# Changing a minibinder against a bacterial methyltransferase

The target is the methylated-DNA--[protein]-cysteine S-methyltransferase of Fundicoccus ignavus.

Target sequence: MEIYSYQQLISNERILKMRTVLYGGITHNHSVPVIVSEKGLVYIGSFNESLQEAKLFVDSKGLFTFQEKSPLLTRALEELDEYLDGIRNEFSTAIDFQWGSPFQQLVWSELLKVPFGNSSNYSEIAIAIGRPKAVRAVGTAIGNNPISIIVPCHRILTKSGHLGGYSGGLSMKETLLKTESISYKA

Starting minibinder sequence: SKDIGKVFTSTENGITAEVEIIKVSDNERTLRVTATDKDGKEVVREAKMPRLSKKPNFKPSVIVDKNGDYWVIIKQ

Backbone model:
Amino acid sequence: MEIYSYQQLISNERILKMRTVLYGGITHNHSVPVIVSEKGLVYIGSFNESLQEAKLFVDSKGLFTFQEKSPLLTRALEELDEYLDGIRNEFSTAIDFQWGSPFQQLVWSELLKVPFGNSSNYSEIAIAIGRPKAVRAVGTAIGNNPISIIVPCHRILTKSGHLGGYSGGLSMKETLLKTESISYKA
Amino acid sequence: SKDIGKVFTSTENGITAEVEIIKVSDNERTLRVTATDKDGKEVVREAKMPRLSKKPNFKPSVIVDKNGDYWVIIKQ
């Protein structure tokens, strides 16, 4: 349907493009913003990113509206606080990728297979998705991960064991690696 | 108004559209419009409809476009 709002043309009729309902909050520890849908996690931001900054970023990615409360949001915030406190290794909340190309989502889904306390490298991810020559493109996709921590892009090191990059900053990556006791070269 | 909280519903192809009156003024009604699919995806908007009669009678329907985006059509 080509989209001009017919609401302005017909007083007894409205035609509405609908918006996906999201819920946002911030963890108590390390001030990490979290956004979920009814289906699962949509966005987890960086340390000290505000909830308002996170909402603006997510709003740029699609047709969304925010509401205040969700049991799924409450659980996600609690689990992230426990992880950041060093007492949780696994998460129960489902993932709901609301944006990303098929290639990006393939990469992010492969990251989910790297277990807590273990690392991988960019070349291994490229091989695992059937794109062994696309290491740079894999690195770019990893850098665009919308769901920090739970989609574990921090677990990806260079082949030599160095940090590489991290969209939330290398200080955040080091904190996450230390939380999981993952060895790396500074 | 006694009409606040009234809901008008339609289900088509496993998608349920729900229109709830949430505010009434002399000239218009404000509606909360929700569509929910069989997988539990919930989409929502607010809309304002002119008050054409004292008794509200809204008839929602749902279209899914070629991009997979939901549209709700509301007639009175």

All structures here are computed, and every effect on binding is a prediction drawn from them rather than a measurement.

1. The first candidate is V43S+R45E, both on binder strand 4. Binder Val43 and Arg45 rest against target Met18 and Arg19, and Arg45 also hydrogen-bonds to the backbone of target Lys17. The binder bearing these changes is predicted to stick far better than the starting design, and becomes the incumbent. Ser43 keeps the Met18 contact, while Glu45 lies against target Leu16 and Met18 and forms a salt bridge with Arg19. Removing the repulsion between neighbouring arginines probably helps, although the effects of the two changes are not separated.

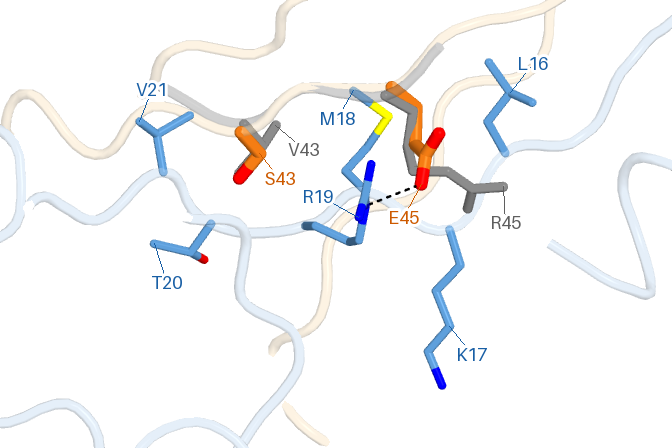
R45E and V43S near target Met18 and Arg19, with old side chains in gray, new ones in orange and target residues in blue. Only one of the repeated predictions is pictured each time, with dashes for its possible hydrogen bonds; some don't hold up in repeat predictions, and the text doesn't count them.

2. E45R+W71Y alters binder Glu45, the partner of target Arg19, and Trp71 on strand 6, which touches target Ile15 and Lys17. According to the structural model, the pair decreases binding. Tyr71 keeps the same neighbours, whereas Arg45 regains its hydrogen bond to the Lys17 backbone but again brings positive charge close to Arg19. That repulsion is the likelier cause.

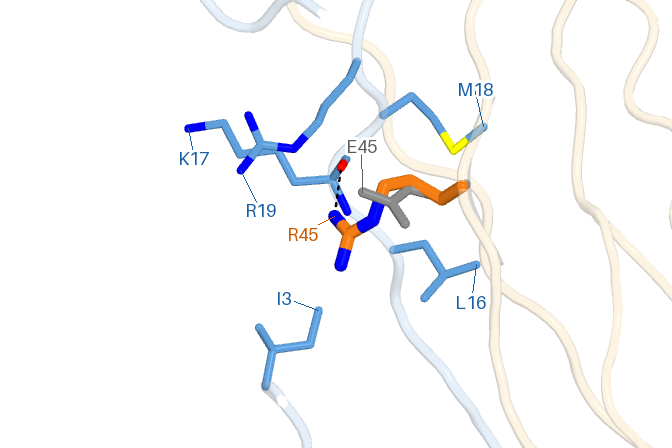
E45R beside target Leu16, Lys17, Met18 and Arg19.

3. Next comes E28M+M49L+I74A. Binder Glu28 has no consistent target contact, Met49 lies across target Asn12, Glu13 and Arg14, and Ile74 pairs its backbone with that of Arg14. Judged against the incumbent, this candidate's predicted hold is far looser. Met28 finds no lasting partner, Leu49 reaches only Arg14, and Ala74 keeps the backbone bond. Shorter side chains at 49 and 74 may thin the packing, but no single change can be blamed.

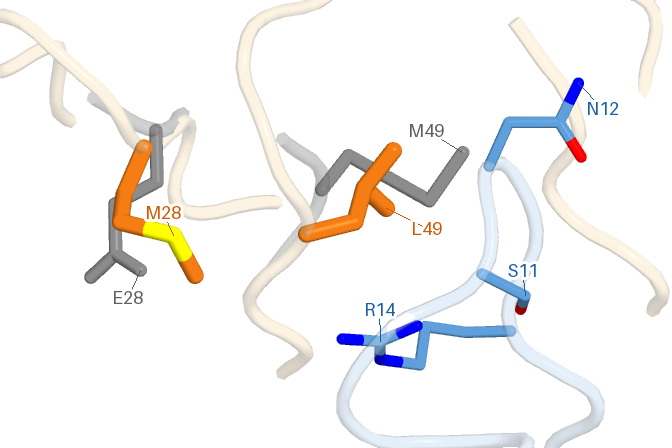
M49L and E28M with target Ser11, Asn12 and Arg14, the old binder superimposed on the new pose.

4. D69E+I74L makes conservative changes on strand 6, where binder Asp69 touches target Lys17 in a salt bridge and Ile74 bonds to the backbone of target Arg14. Applied to this binder, they yield predicted binding about equal to the incumbent's, and are not kept. Glu69 retains the salt bridge and Leu74 the backbone bond, which probably explains why so little moves.

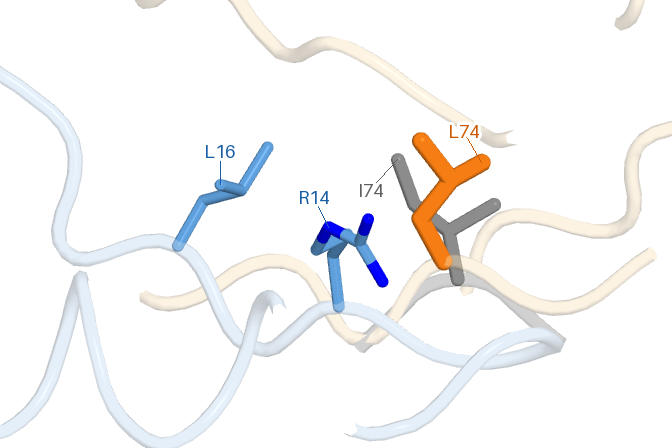
I74L beside target Arg14 and Leu16.

5. E45A+P50D replaces binder Glu45, salt-bridged to target Arg19, and Pro50, which only grazes target Arg14. Predicted binding stays roughly put, and the incumbent remains. Ala45 still touches target Leu16 and Met18, and Asp50 just brushes target Ser11 and Arg14. Unless Asp50 compensates, the salt bridge seems dispensable, so avoiding repulsion at position 45 may matter more than adding attraction.

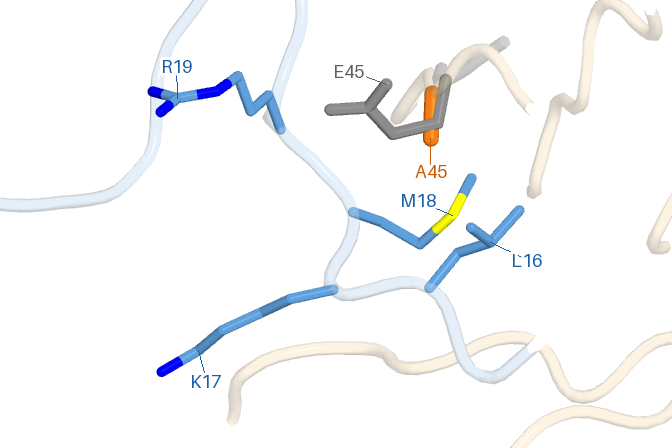
E45A with the target stretch from Leu16 to Arg19.

6. In K41V+W71Y+Q76G, the outgoing binder residues are Lys41, against target Thr20 and Lys39; Trp71, against target Ile15 and Lys17; and Gln76, backbone-bonded to target Asn12. Adding these changes is expected to make binding tighter, and this candidate becomes the incumbent. Val41 touches target Ser37 and Lys39, while Tyr71 and Gly76 keep their predecessors' partners. Binder Asp39 gains a salt bridge with target Lys39, plausibly helped by the removal of a competing positive charge nearby. The credit nevertheless belongs to the group.

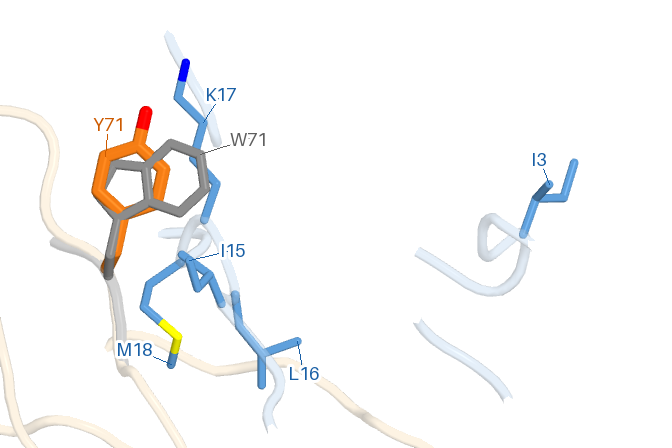
W71Y near target Ile15 and Lys17.

7. S43Q+Y71W+G76S enlarges binder Ser43, which touches target Met18; Tyr71, which touches target Ile15 and Lys17; and Gly76, which bonds to the backbone of target Asn12. The resulting binder is predicted to stick far worse than the incumbent. Gln43 extends to target Arg19 and Thr20, Trp71 keeps the same neighbours, and Ser76 adds packing against Asn12. However, binder Asp39 loses its packing against target Lys39, and binder Val41 leaves target Ser37. The added bulk may shift this end of strand 4.

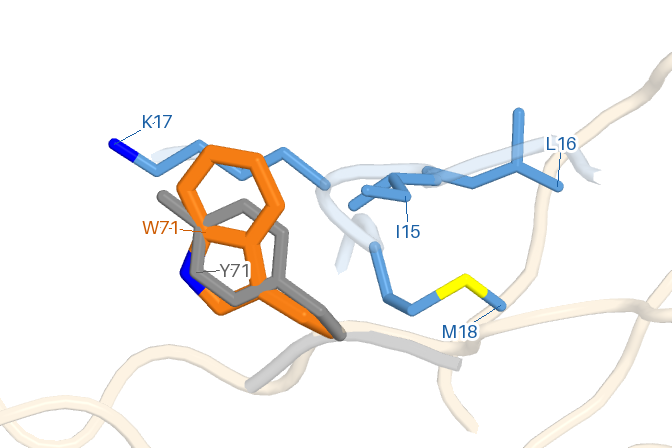
Y71W with the target stretch from Ile15 to Met18.

8. V44Q+K48W+I74W changes residues whose backbones hydrogen-bond to the target: binder Val44 to target Arg19, and binder Lys48 and Ile74 to target Arg14. Val44 and Ile74 also touch target Val21 and Leu16, respectively. According to the structural model, the combination greatly decreases binding. No reliable bound arrangement emerges, so contacts cannot explain the loss. Crowding by the tryptophans is only a guess.

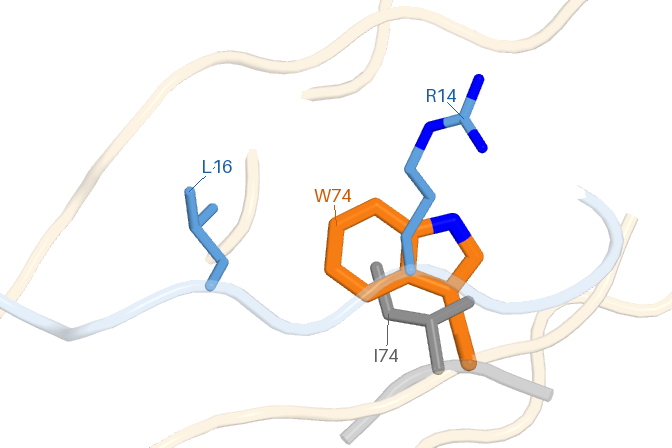
I74W with target Arg14 and Leu16.

9. Y71F+I74L removes the hydroxyl from binder Tyr71, beside target Ile15 and Lys17, and reshapes Ile74, which meets target Arg14 and Leu16. Judged against the incumbent, the modelled hold is neither clearly firmer nor looser, and the changes are dropped. Both new residues keep the old contacts, although binder Ile73 slips off target Ile15. Similar size and chemistry appear sufficient here.

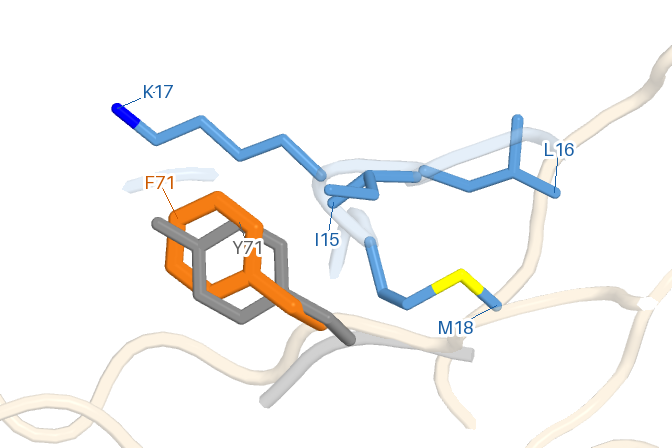
Y71F near target Ile15 and Lys17.

10. G40K adds a long, positive side chain where binder Gly40 makes only glancing contact with target Glu38. Applied to the incumbent, it yields a much looser binder in the prediction. Lys40 makes a backbone hydrogen bond to target Lys39, but binder Asp39 loses its salt bridge to that residue, and binder Val41 leaves target Ser37. New contacts from binder Glu42 and Asp69 do not compensate. Glycine may permit a backbone shape that lysine resists, or the new charge may disturb the nearby pairing.

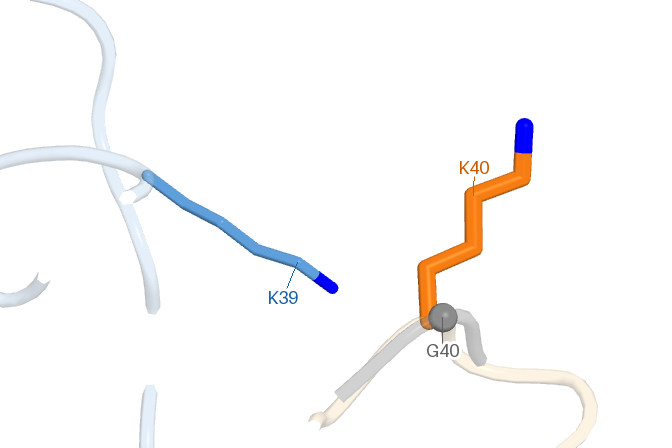
G40K near target Lys39, the old binder superimposed on the new pose.

11. Y71F now comes alone, at the binder ring lying against target Ile15 and Lys17. Computed binding stays about where it is, so the incumbent keeps Tyr71. Phe71 touches the same residues, suggesting that the ring does the packing and the hydroxyl contributes little.

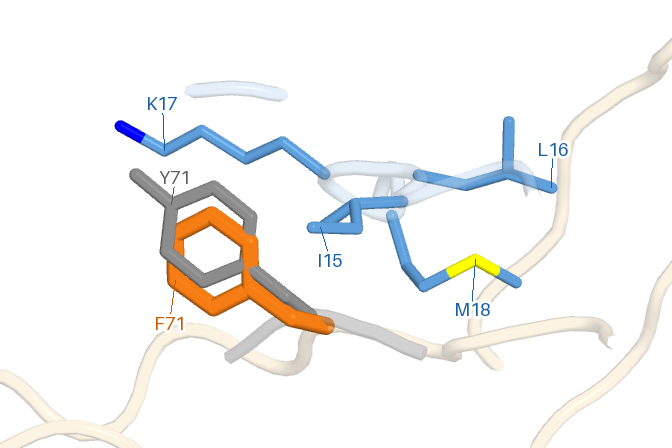
Y71F with target Ile15, Leu16, Lys17 and Met18.

12. S43V+E45R+G76Q restores three starting residues. In the incumbent, Ser43 touches target Met18, Gly76 bonds to target Asn12, and Glu45 pairs with target Arg19 while also contacting Met1, Leu16 and Met18. These changes are expected to make binding far weaker. The model cannot place this binder with confidence, leaving no new contacts to interpret. Renewed repulsion from Arg19 would fit candidate 2, but the other reversions may contribute.

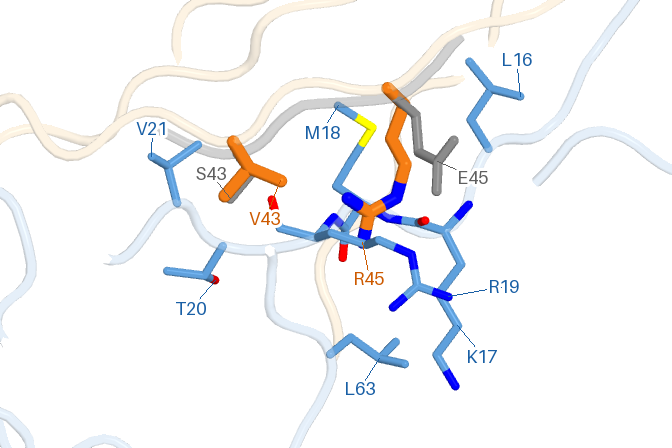
E45R and S43V near target Met18 and Arg19, the candidate superimposed on the earlier design's pose.

13. E45A+M49I+P50K replaces binder Glu45, the partner of target Arg19; Met49, which spans target Asn12 to Arg14; and Pro50, at the fringe of the interface. This binder is predicted to stick about as well as the incumbent, which stays. Ala45 keeps target Leu16 and Met18, Ile49 keeps Asn12 and Arg14, and Lys50 scarcely reaches Asn12. The salt bridge again looks optional, and position 50 probably accepts either charge because it makes so little contact.

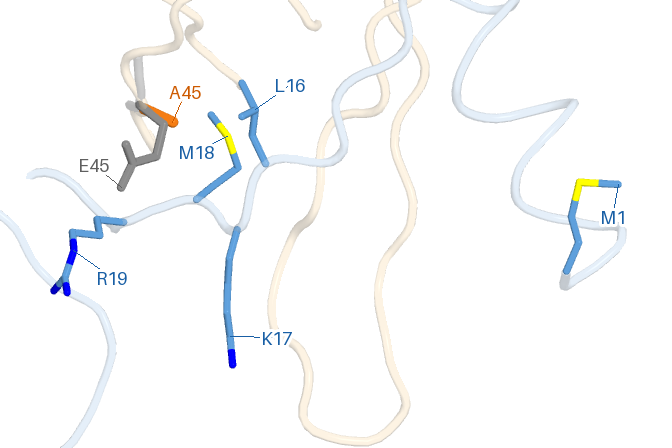
E45A near target Met1, Leu16, Met18 and Arg19.

14. E42K reverses the charge of binder Glu42, which lies against target Val21 and pairs with its backbone. According to the structural model, the change increases binding, and this candidate becomes the incumbent. Lys42 makes the same contacts, so these do not explain the gain. Longer-range electrostatics may: Glu42 sits near target Glu38 in the starting design, and a positive side chain should suit that acidic neighbour better.

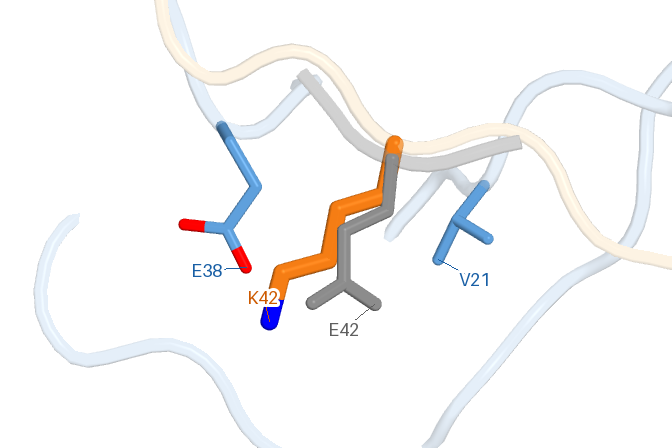
E42K with target Val21 and Glu38.

15. S43Q on its own lengthens binder Ser43, which touches only target Met18. Judged against the incumbent, the predicted hold is looser. Gln43 adds packing against target Arg19 and Thr20 and hydrogen-bonds to Thr20, but binder Val41 loses target Ser37, as in candidate 7. Extra contacts need not help, since stripping water from a flexible amide and fitting it in may cost more than its bonds return.

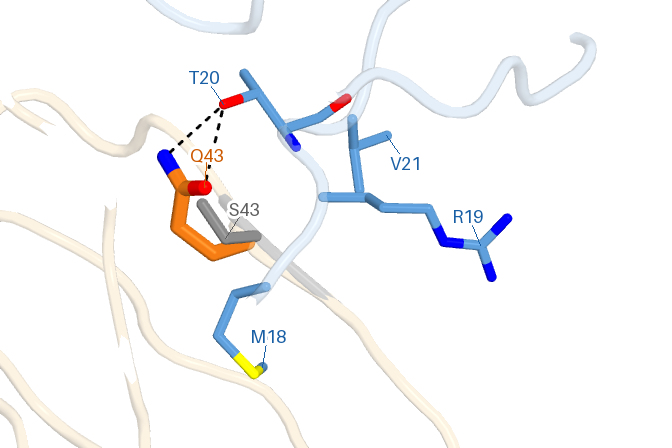
S43Q with the target stretch from Met18 to Val21.

16. V41K+S43Q+A47I changes binder Val41, against target Ser37 and Lys39; Ser43, against target Met18; and Ala47, against target Leu16. Together they are predicted to yield a far looser binder. Lys41 touches target Thr20 and Lys39 and hydrogen-bonds to target Gln98, Gln43 again bonds to Thr20, and Ile47 adds target Arg14. Binder Lys42 loses its packing against target Val21. Gln43 probably accounts for part of the loss, and positive charge at 41 or bulk at 47 may deepen it.

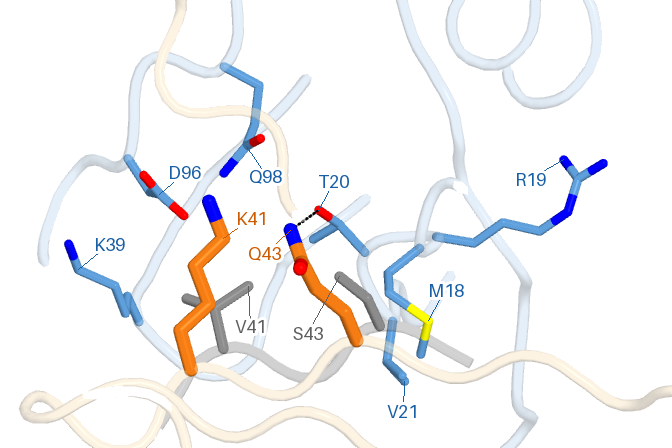
V41K and S43Q near target Met18, Thr20, Lys39 and Gln98.

17. E45P+Y71F alters binder Glu45, which contacts target Met1, Leu16, Met18 and Arg19, and Tyr71, beside target Ile15 and Lys17. Predicted binding goes down. Phe71 keeps its neighbours, but Pro45 gives up the old contacts and merely skims target Thr65. Binder Val41 shifts to target Val21 and Glu38, and binder Asp39 loses its salt bridge. Since Y71F alone is about neutral in candidate 11, proline is the likely cause: it lacks a backbone NH and tends to distort strands.

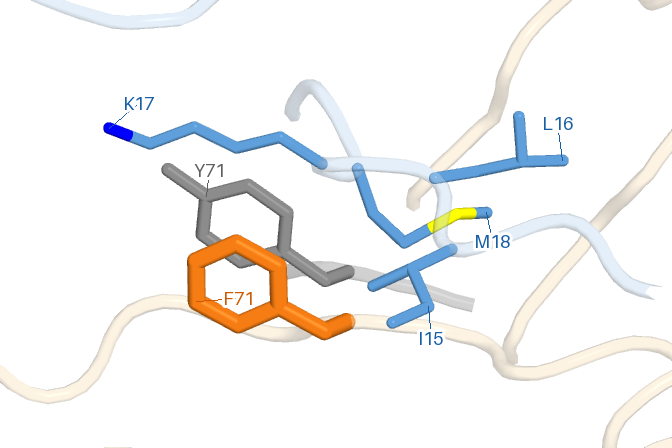
Y71F beside target Ile15 and Lys17.

18. V72W enlarges binder Val72, which pairs with the backbone of target Leu16 and touches target Met18. Adding this change is expected to make binding much weaker. Trp72 retains those contacts, but binder Tyr70 loses its backbone bond and packing with Met18, and binder Ile73 loses target Ile15. The large ring probably wedges the neighbouring parts of the strands apart.

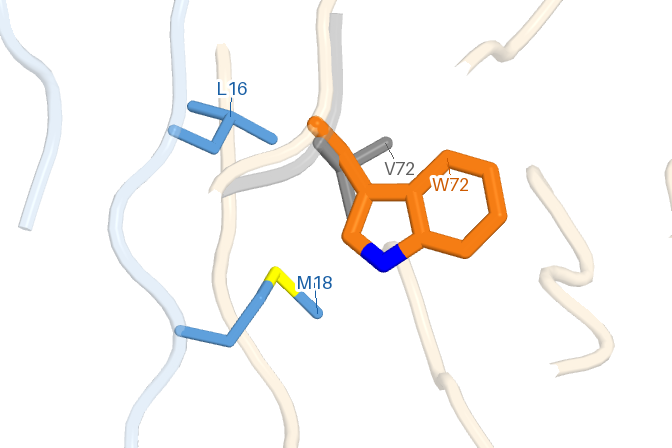
V72W beside target Leu16 and Met18.

The best design overall is candidate 14, which carries K41V+E42K+V43S+R45E+W71Y+Q76G. It is predicted to bind far better than the starting design, and its interface is modelled with confidence.

Final sequence: SKDIGKVFTSTENGITAEVEIIKVSDNERTLRVTATDKDGVKSVEEAKMPRLSKKPNFKPSVIVDKNGDYYVIIKG

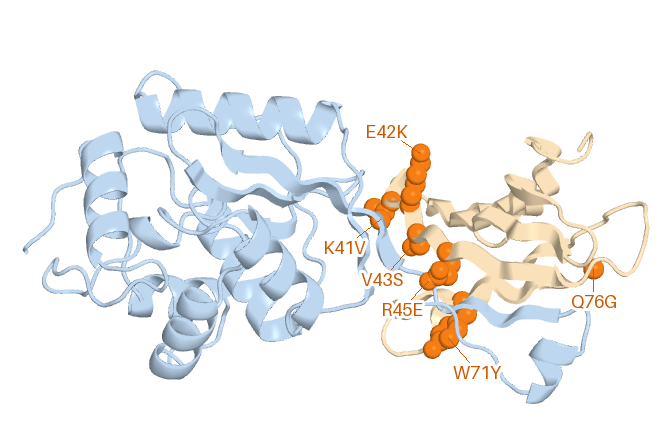
The whole final complex, with the target in pale blue, the binder in pale orange and side chains that differ from the start as orange spheres.

The predictions favor a binder that holds this target through backbone pairing. On strand 6 and the tail beyond it, binder positions 70, 72, 74 and 76 bond to target Met18, Leu16, Arg14 and Asn12, respectively. On strand 4, positions 42 and 44 bond to target Val21 and Arg19. Compact nonpolar side chains, namely binder Val33, Ala47 and Val72, cover the target patch formed by Leu16 and Met18. Tyrosine and phenylalanine serve equally at binder position 71, as do isoleucine and leucine at 74. Position 49 appears to accept methionine or isoleucine, both of which reach target Asn12 and Arg14.

The predictions also favor charges suited to their local surroundings: lysine at binder position 42 near target Glu38, and acidic residues at 39 and 69 facing target Lys39 and Lys17. Position 45, beside target Arg19, takes glutamate or apparently alanine. Small residues are preferred at 40 and 43, glycine and serine respectively. Binder Val41 and Gly76 belong to a favored combination, but their separate contributions are unknown.

On the binder, the predictions argue against arginine or proline at 45, lysine at 40, glutamine at 43 and tryptophan at 72. They favor side chains that leave the strand pairing and neighbouring contacts undisturbed, even over those that add contacts of their own.